Mutating a minibinder against the copper chaperone CopZ

The target is the copper chaperone CopZ from Pedobacter: MKLLGLDISNLKDGYCISTVTLSVLNTPGAYLMVVLPGIMVISYEPLVTSVDKIINAVTRLGYQIKKLVQQDSLTQILASMKTLKFKTNIKCAGCLARVSPNLNEIAGEDNWEVDINTPEKTLTVISDEVDERSIIFAINEAGFTADSIN

The starting minibinder is: SRLREIFVNQIKGVLKMRGVDEELFKLLAKAYLEKSEIAEIRLERRGDPELEDFKELRKKFREKVNQ

Predicted structure:
Amino acid sequence: MKLLGLDISNLKDGYCISTVTLSVLNTPGAYLMVVLPGIMVISYEPLVTSVDKIINAVTRLGYQIKKLVQQDSLTQILASMKTLKFKTNIKCAGCLARVSPNLNEIAGEDNWEVDINTPEKTLTVISDEVDERSIIFAINEAGFTADSIN
Amino acid sequence: SRLREIFVNQIKGVLKMRGVDEELFKLLAKAYLEKSEIAEIRLERRGDPELEDFKELRKKFREKVNQ
């Protein structure tokens, strides 16, 4: 079992991330662990697949791999991942639809969610480099409010 | 379902790192426990019938990580 990090150009929006995620998961012996804007972290079984096969699963969709991420950088990225929580006024599915494009772009489609079943309407965000101020700004741009509870 | 199959596959990938690189295993396990919380909140918001099974899978994963 080995770890592979890919620095990928143009891996920003939710459609692109979903498409690449499925392509990698359809590669036997590859286990997609984390997808952040611009980066994938993939574990793989070298007896079942190879770096070249995993790279081909990404590049045949038209994405460009800038470089392989060195192991020290992967460790730092994984260690820097954090969960951020915010009290919000995002109270319904229509509100979620309005804020989703901004949060998808800054955090990634699968890295945030709002629990609209709580009084606090708690937003949870997973990020490695996005700070609380940037998340609050993204929410305010969509017409909502957020207060950090971290 | 598709979500369950993806989660089970990802858990297998994390657990296979145990004994190979223990520092990376702990970082991946922590990261994926946090990431799967997002998926659980999403299942709950959607009223997905797989919620209870997903919670049980997360509980078992957390137990295996702590072994």

Every structure and binding effect described here is computed, and none is measured.

The first design combines E34->F and R42->H in the binder's second helix. E34 only grazes the target around M81 and I126, while R42 forms salt bridges with target D110 and E113 and hydrogen bonds to the backbone of target E109 and W112. Would this design be predicted to bind better or worse than the starting sequence?

Result: Far worse, and it cannot be placed on the target with confidence. Histidine is shorter than arginine and mostly uncharged, so losing the hold on this acidic patch is a likely cause, though the phenylalanine may contribute. The starting design remains the parent sequence, the best so far, on which each new design is built.

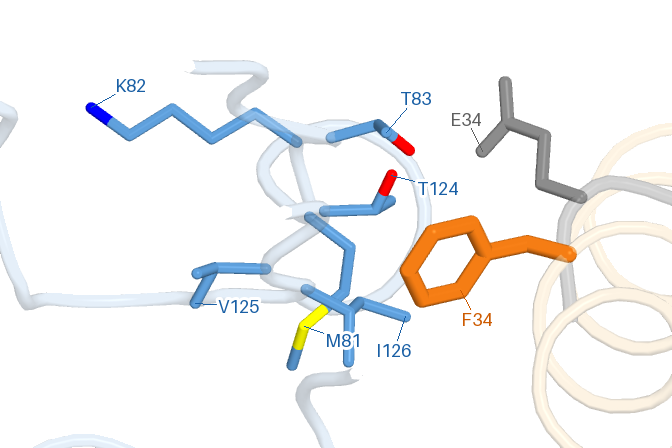
E34->F near target M81, T83 and I126, with the old side chain in gray, the new one in orange and target residues in blue. Here and below, any dashes link polar atoms that lie close in one sampled model; the text counts only contacts that most of the models share.

Binder I38, also in the second helix, rests against target N111, W112, T124 and I126. Does I38->E weaken the predicted interaction?

Result: Yes, greatly, and no reliable binding arrangement emerges. Glutamate probably puts a charge where a nonpolar side chain was sheltered from water, and close to the target's own acidic residues. The parent sequence stays.

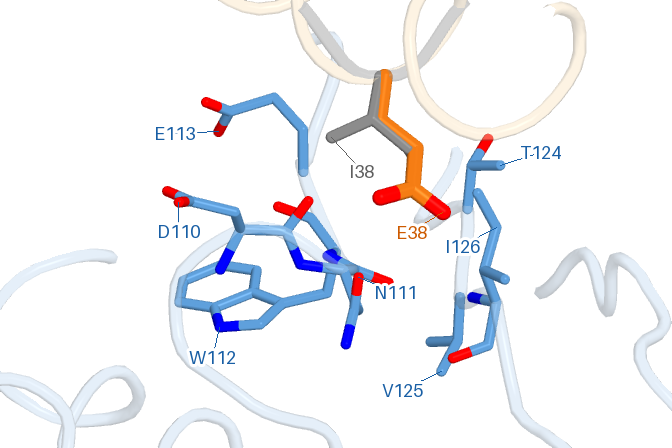
I38->E laid onto the parent's pose, among target N111, W112, T124 and I126.

Binder K35 hydrogen bonds to target N111 and lies against target I126. With K35->W, is the binder expected to become less sticky toward the target?

Result: No, about equally sticky, so lysine is kept. Tryptophan still bonds to target N111, adds bonds to the backbone of target V35 and D110, and touches V35. Elsewhere some packing is gained, while binder Q10 loses its bond to the target backbone. The gains and losses may cancel.

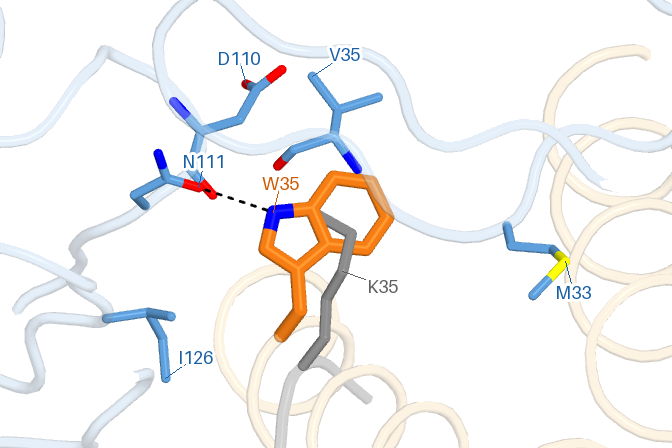
K35->W beside target V35, D110, N111 and I126.

Binder R2, at the start of the first helix, leans on target L22. Is R2->W worth pursuing for binding?

Result: Not for binding, which is predicted to be about unchanged, so R2 stays. Tryptophan meets the same leucine, suggesting that its ring offers little there beyond what the hydrocarbon stem of arginine supplies.

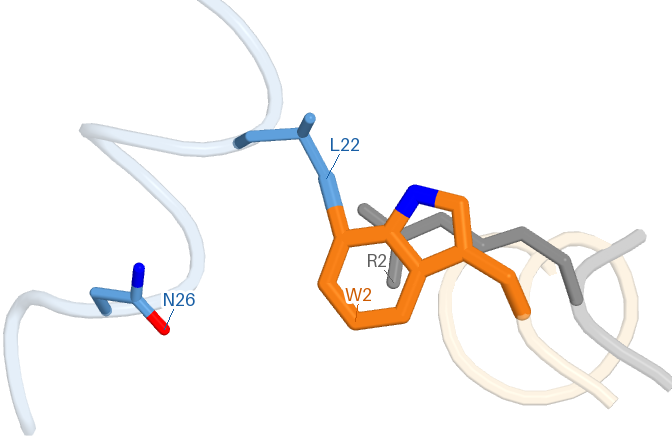
R2->W near target L22 and N26.

In the binder's first helix, Q10 touches target L32 and hydrogen bonds to its backbone, while M17 contacts target M1. Does Q10->S together with M17->Y hurt predicted binding?

Result: No, it helps, and this design becomes the parent sequence. Serine keeps the backbone bond to target L32. Tyrosine keeps the contact with target M1, reaches target S43 and hydrogen bonds to the backbone of target K2. A ring tipped with a hydroxyl plausibly suits this partly polar surface, but neither mutation is tested alone, so the credit cannot be assigned.

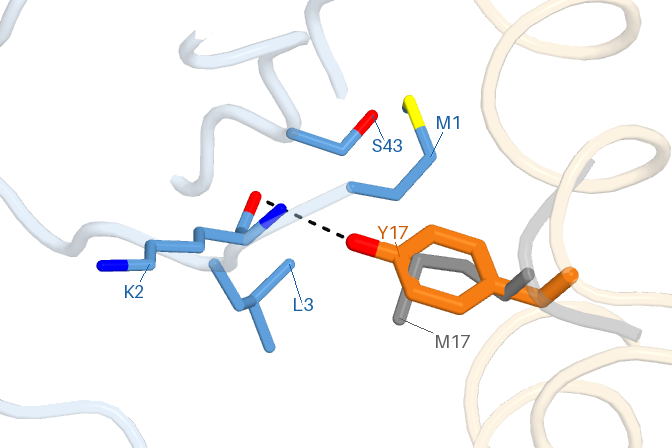
M17->Y with target M1, K2, L3 and S43.

Binder E44, in the second helix, sits close to another negative charge, target D115. Would the E44->L design be expected to bind better or worse than the parent sequence?

Result: Neither; it is about the same and is not kept. Leucine removes the like-charge pairing but hardly reaches target D115 or N117. The repulsion was probably mild, and little new packing takes its place.

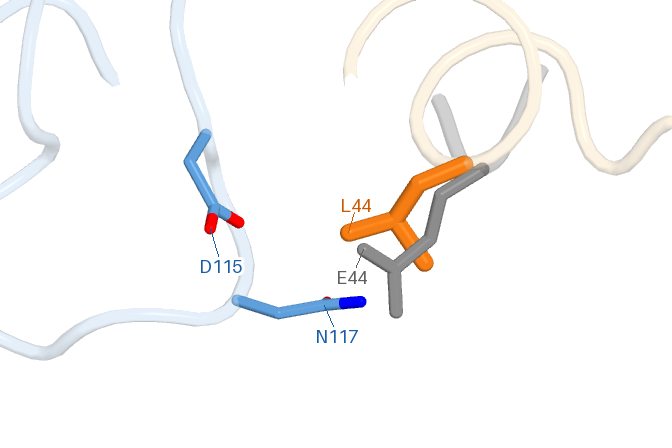
E44->L near target D115 and N117.

Binder E37 forms a salt bridge with target K85. Does E37->D weaken the modelled interaction?

Result: No, it is essentially unaffected, and E37 stays. Aspartate has the same charge on a shorter arm and makes no lasting contact with the target. The salt bridge therefore seems to contribute little, as is common for charge pairs exposed to water.

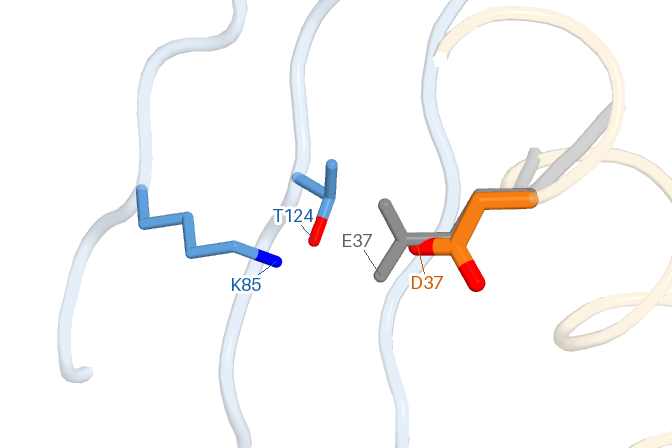
E37->D near target K85 and T124.

Binder K16 lies along target M1, Y31 and E45, forming a salt bridge with the last. Binder E34 now touches target M81 and hydrogen bonds to target T83. With K16->E and E34->R, does the binder become less sticky?

Result: No, it is predicted to be about equally sticky, and neither mutation is kept. E16 retains only the contact with target M1, while R34 bonds to the backbone of target M81. Either both positions tolerate charge reversal or the two effects offset each other.

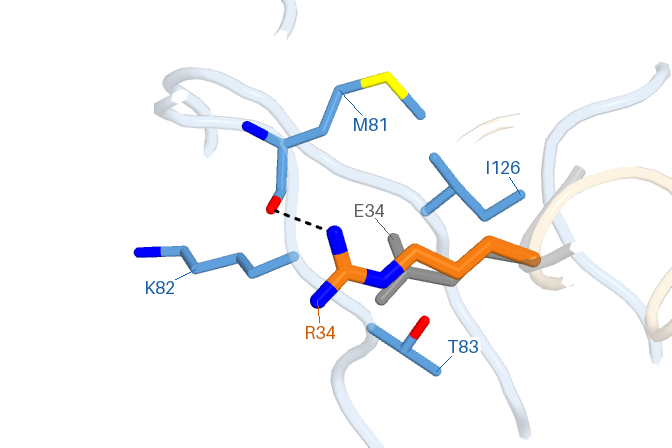
E34->R beside target M81, K82, T83 and I126.

Binder L28, in the second helix, nestles against the nonpolar target residues L3 and M33. Is L28->W worth pursuing for binding?

Result: No, it is predicted to bind worse, so leucine stays. Tryptophan contacts target M33 and S43 but leaves L3. Binder K16 loses its contact with target M1, and binder Y17 and K35 lose hydrogen bonds to the target backbone. The large ring may crowd this spot and displace its neighbors.

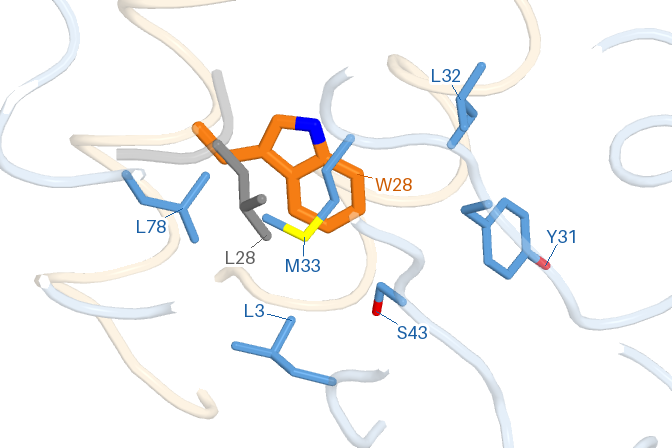
L28->W among target L3, M33, S43 and L78.

Binder K35 hydrogen bonds to target N111 and the D110 backbone and touches target I126, while binder R42 pairs with target D110 and E113. Does K35->I together with R42->E hurt predicted binding?

Result: Yes, badly, leaving no trustworthy model of the complex, and the parent sequence stays. Glutamate at position 42 would face acidic partners that repel it, and the isoleucine side chain cannot make lysine's hydrogen bonds. Both may contribute.

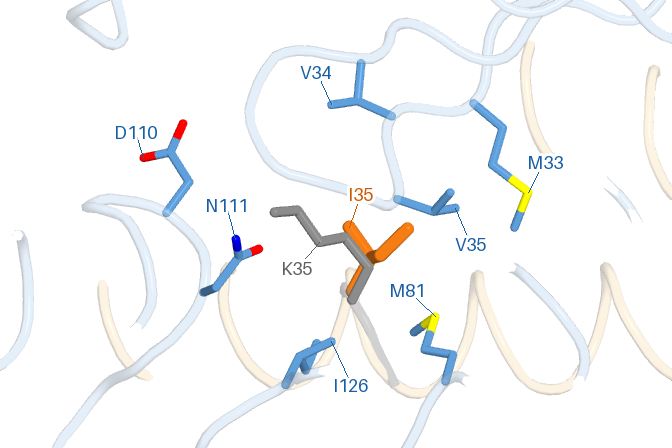
K35->I laid onto the parent's pose, near target V35, D110, N111 and I126.

Binder I38 fits against target N111, W112, T124 and I126, and one helical turn along, binder R42 grips the target's acidic stretch from E109 to E113. Would a design with I38->Y and R42->H bind better or worse than the parent sequence?

Result: Far worse in the prediction, so it is dropped. Tyrosine touches target E113, T124 and I126 but no longer N111 or W112, and histidine finds no stable partner. The salt bridges of binder K16 and E37 also disappear. The lost arginine bonds, the bulkier ring or both could be unsettling the wider interface.

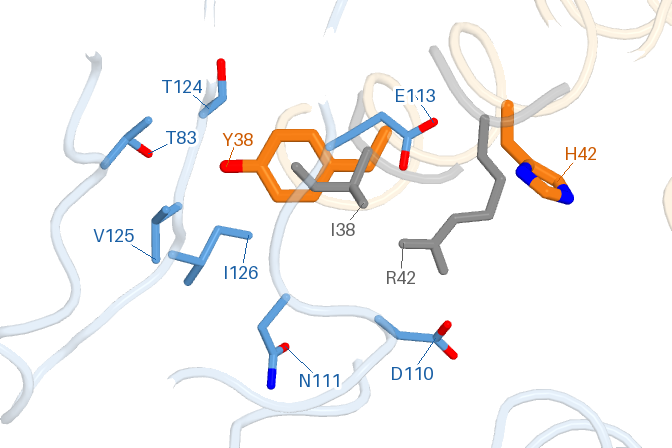
I38->Y and R42->H with target D110, N111, E113, T124 and I126.

Binder A31, in the second helix, touches target M81 with its small side chain. Does A31->I weaken the interaction?

Result: No, the interaction is predicted to tighten, and this design becomes the parent sequence. Isoleucine reaches target L78 as well as M81, and the neighboring binder Y32 gains a hydrogen bond to the backbone of target M33. The branched side chain probably fills nonpolar space that alanine leaves empty.

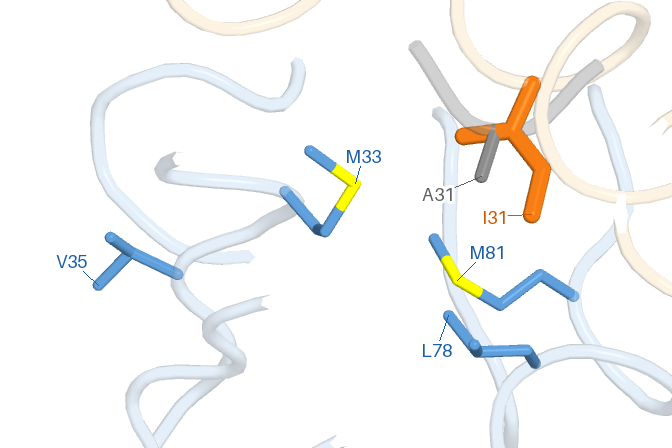
A31->I among target M33, V35, L78 and M81.

Binder G13 only brushes target M1, Y31 and M33. Binder Y17 rests on target M1 and S43, with hydrogen bonds to S43 and the target's K2 backbone. With G13->S and Y17->S, is the binder expected to become less sticky?

Result: Yes, less sticky, and neither mutation is kept. S13 picks up a hydrogen bond to target S43, but S17 retains only the M1 contact, and binder K12 and K16 come away from target Y31. The new bond may not make up for the missing ring, though a side chain at position 13 could itself disturb the fit.

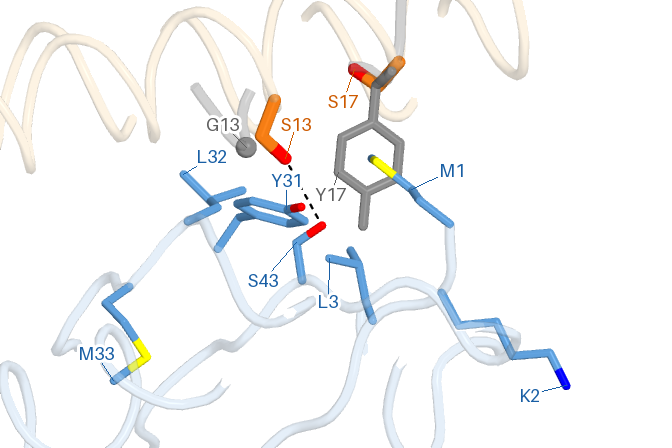
G13->S and Y17->S near target M1, K2, Y31 and S43.

Binder I6, in the first helix, touches target T21. Is I6->N worth pursuing for binding?

Result: Not for binding, which is computed to be about the same, so I6 stays. The polar asparagine makes only glancing contact with target T21 and L25. This suggests that nonpolar packing at this end of the helix carries little weight.

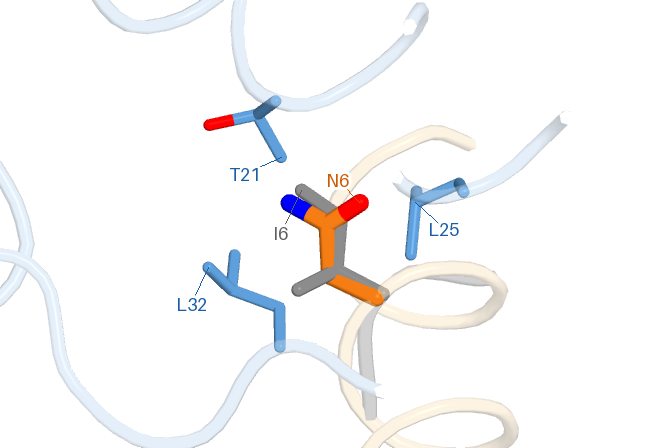
I6->N near target T21, L25 and L32.

Binder I31 sits against target L78 and M81. Does I31->M hurt predicted binding?

Result: Yes, it hurts, and isoleucine is retained. Methionine keeps both contacts and extends to target I126, but binder Y32 and N9 lose their bonds to the backbone of target M33 and A30, respectively. A compact, branched side chain may seat the binder better than a long, flexible one, even if it touches less.

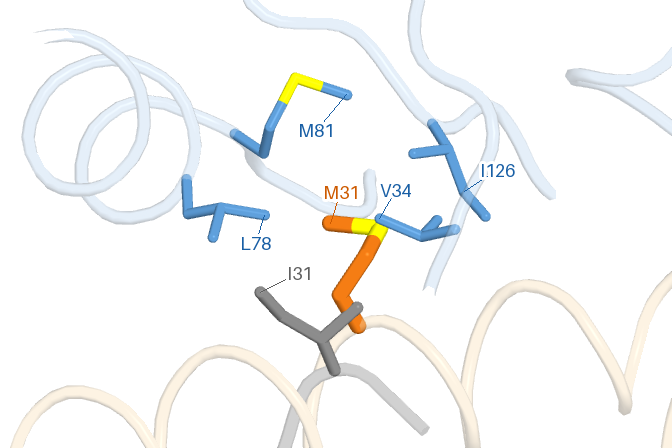
I31->M with target V34, L78, M81 and I126.

In the present parent sequence, which carries I31, binder E44 still lies near the like charge of target D115. Would E44->L be predicted to bind better or worse in this background?

Result: Neither; it is about the same, and E44 stays. Leucine only skims target N117. As before, removing this charge appears to relieve no important strain.

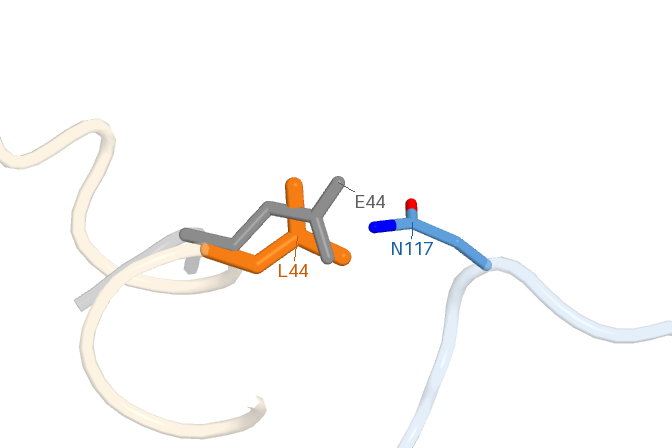
E44->L near target N117.

Binder N9, in the first helix, contacts target L25 and Y31 and hydrogen bonds to the backbone of target A30 and L32. Does N9->S weaken the modelled interaction?

Result: No, it is essentially unaffected, and N9 is kept. The shorter serine scarcely reaches any of these partners. The contacts do not explain why that costs so little.

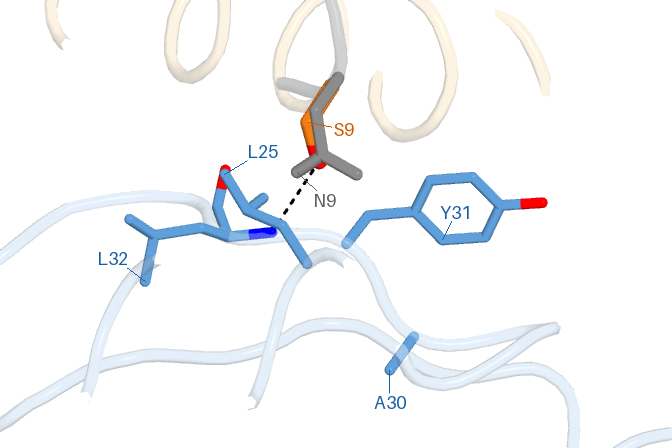
N9->S beside target L25, A30, Y31 and L32.

Binder L27, in the second helix, lies against L78 and A79 on a target helix. With L27->K, is the binder expected to become less sticky?

Result: No, it is predicted to become stickier, and this design becomes the parent sequence. Lysine trades that packing for a hydrogen bond to the backbone of target A79. Elsewhere, binder R2 gains a salt bridge with target D110 and binder R45 bonds to the backbone of target V114, while binder L24 and L28 lose some packing. A positive amine may suit the exposed carbonyls near the end of the target helix, though the distant changes could also matter.

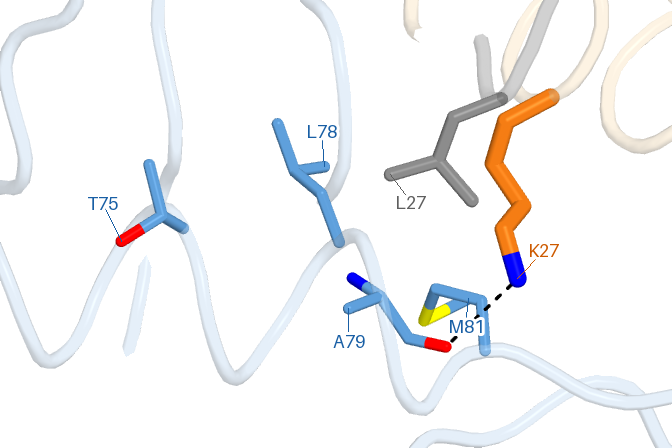
L27->K with target T75, L78, A79 and M81.

Binder K35 still hydrogen bonds to target N111 and rests on target I126. Is K35->R worth pursuing for binding?

Result: No, it is predicted to bind worse, so lysine stays. Arginine keeps the same charge and the same contacts, which leaves the decline unexplained. Size alone is an unlikely reason, since tryptophan is tolerated here in the starting design.

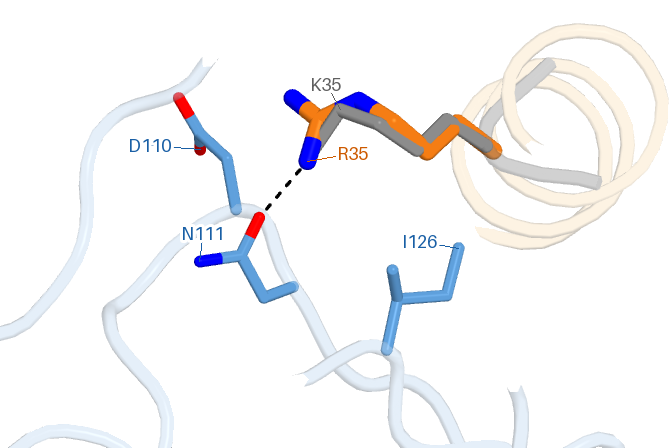
K35->R beside target D110, N111 and I126.

The best design overall carries Q10->S, M17->Y, L27->K and A31->I. It is predicted to bind far better than the starting design, and its interface is modelled with confidence.

Its sequence is: SRLREIFVNSIKGVLKYRGVDEELFKKLAKIYLEKSEIAEIRLERRGDPELEDFKELRKKFREKVNQ

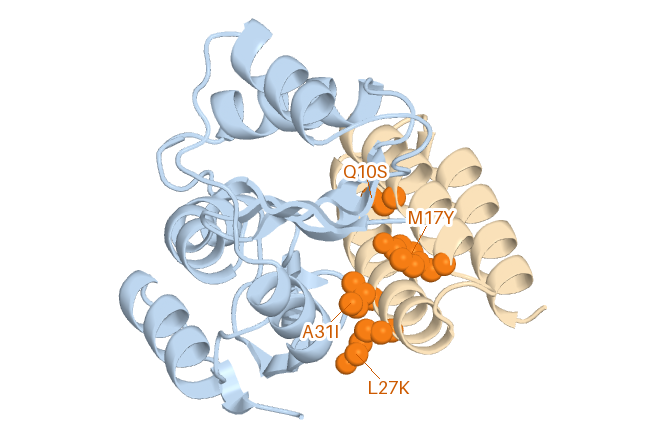
The whole final complex, with the target in pale blue, the binder in pale orange and the side chains that differ from the start as orange spheres.

What does this target want from a binder? The predictions favor a second helix with a nonpolar isoleucine at 38, against target N111, W112 and T124, and a long, positive arginine at 42, facing target D110 and E113. Glutamate at 38 is enough by itself to wreck predicted binding. Every design that replaces R42 also fares far worse, although each carries another mutation.

Along the same helix, the predictions favor isoleucine over alanine or methionine at 31, beside target M81, and lysine over leucine at 27, where it reaches the target backbone. They argue against tryptophan at 28 and arginine at 35. In the first helix they favor serine at 10 together with tyrosine at 17, whose ring and hydroxyl meet target M1 and S43, though that evidence comes only from paired mutations.

The mutations tried at binder positions 2, 6, 9, 37 and 44 make little computed difference, even where a salt bridge or hydrogen bond disappears. The predictions reward a suitable shape and charge at the sensitive positions more than they reward simply adding contacts.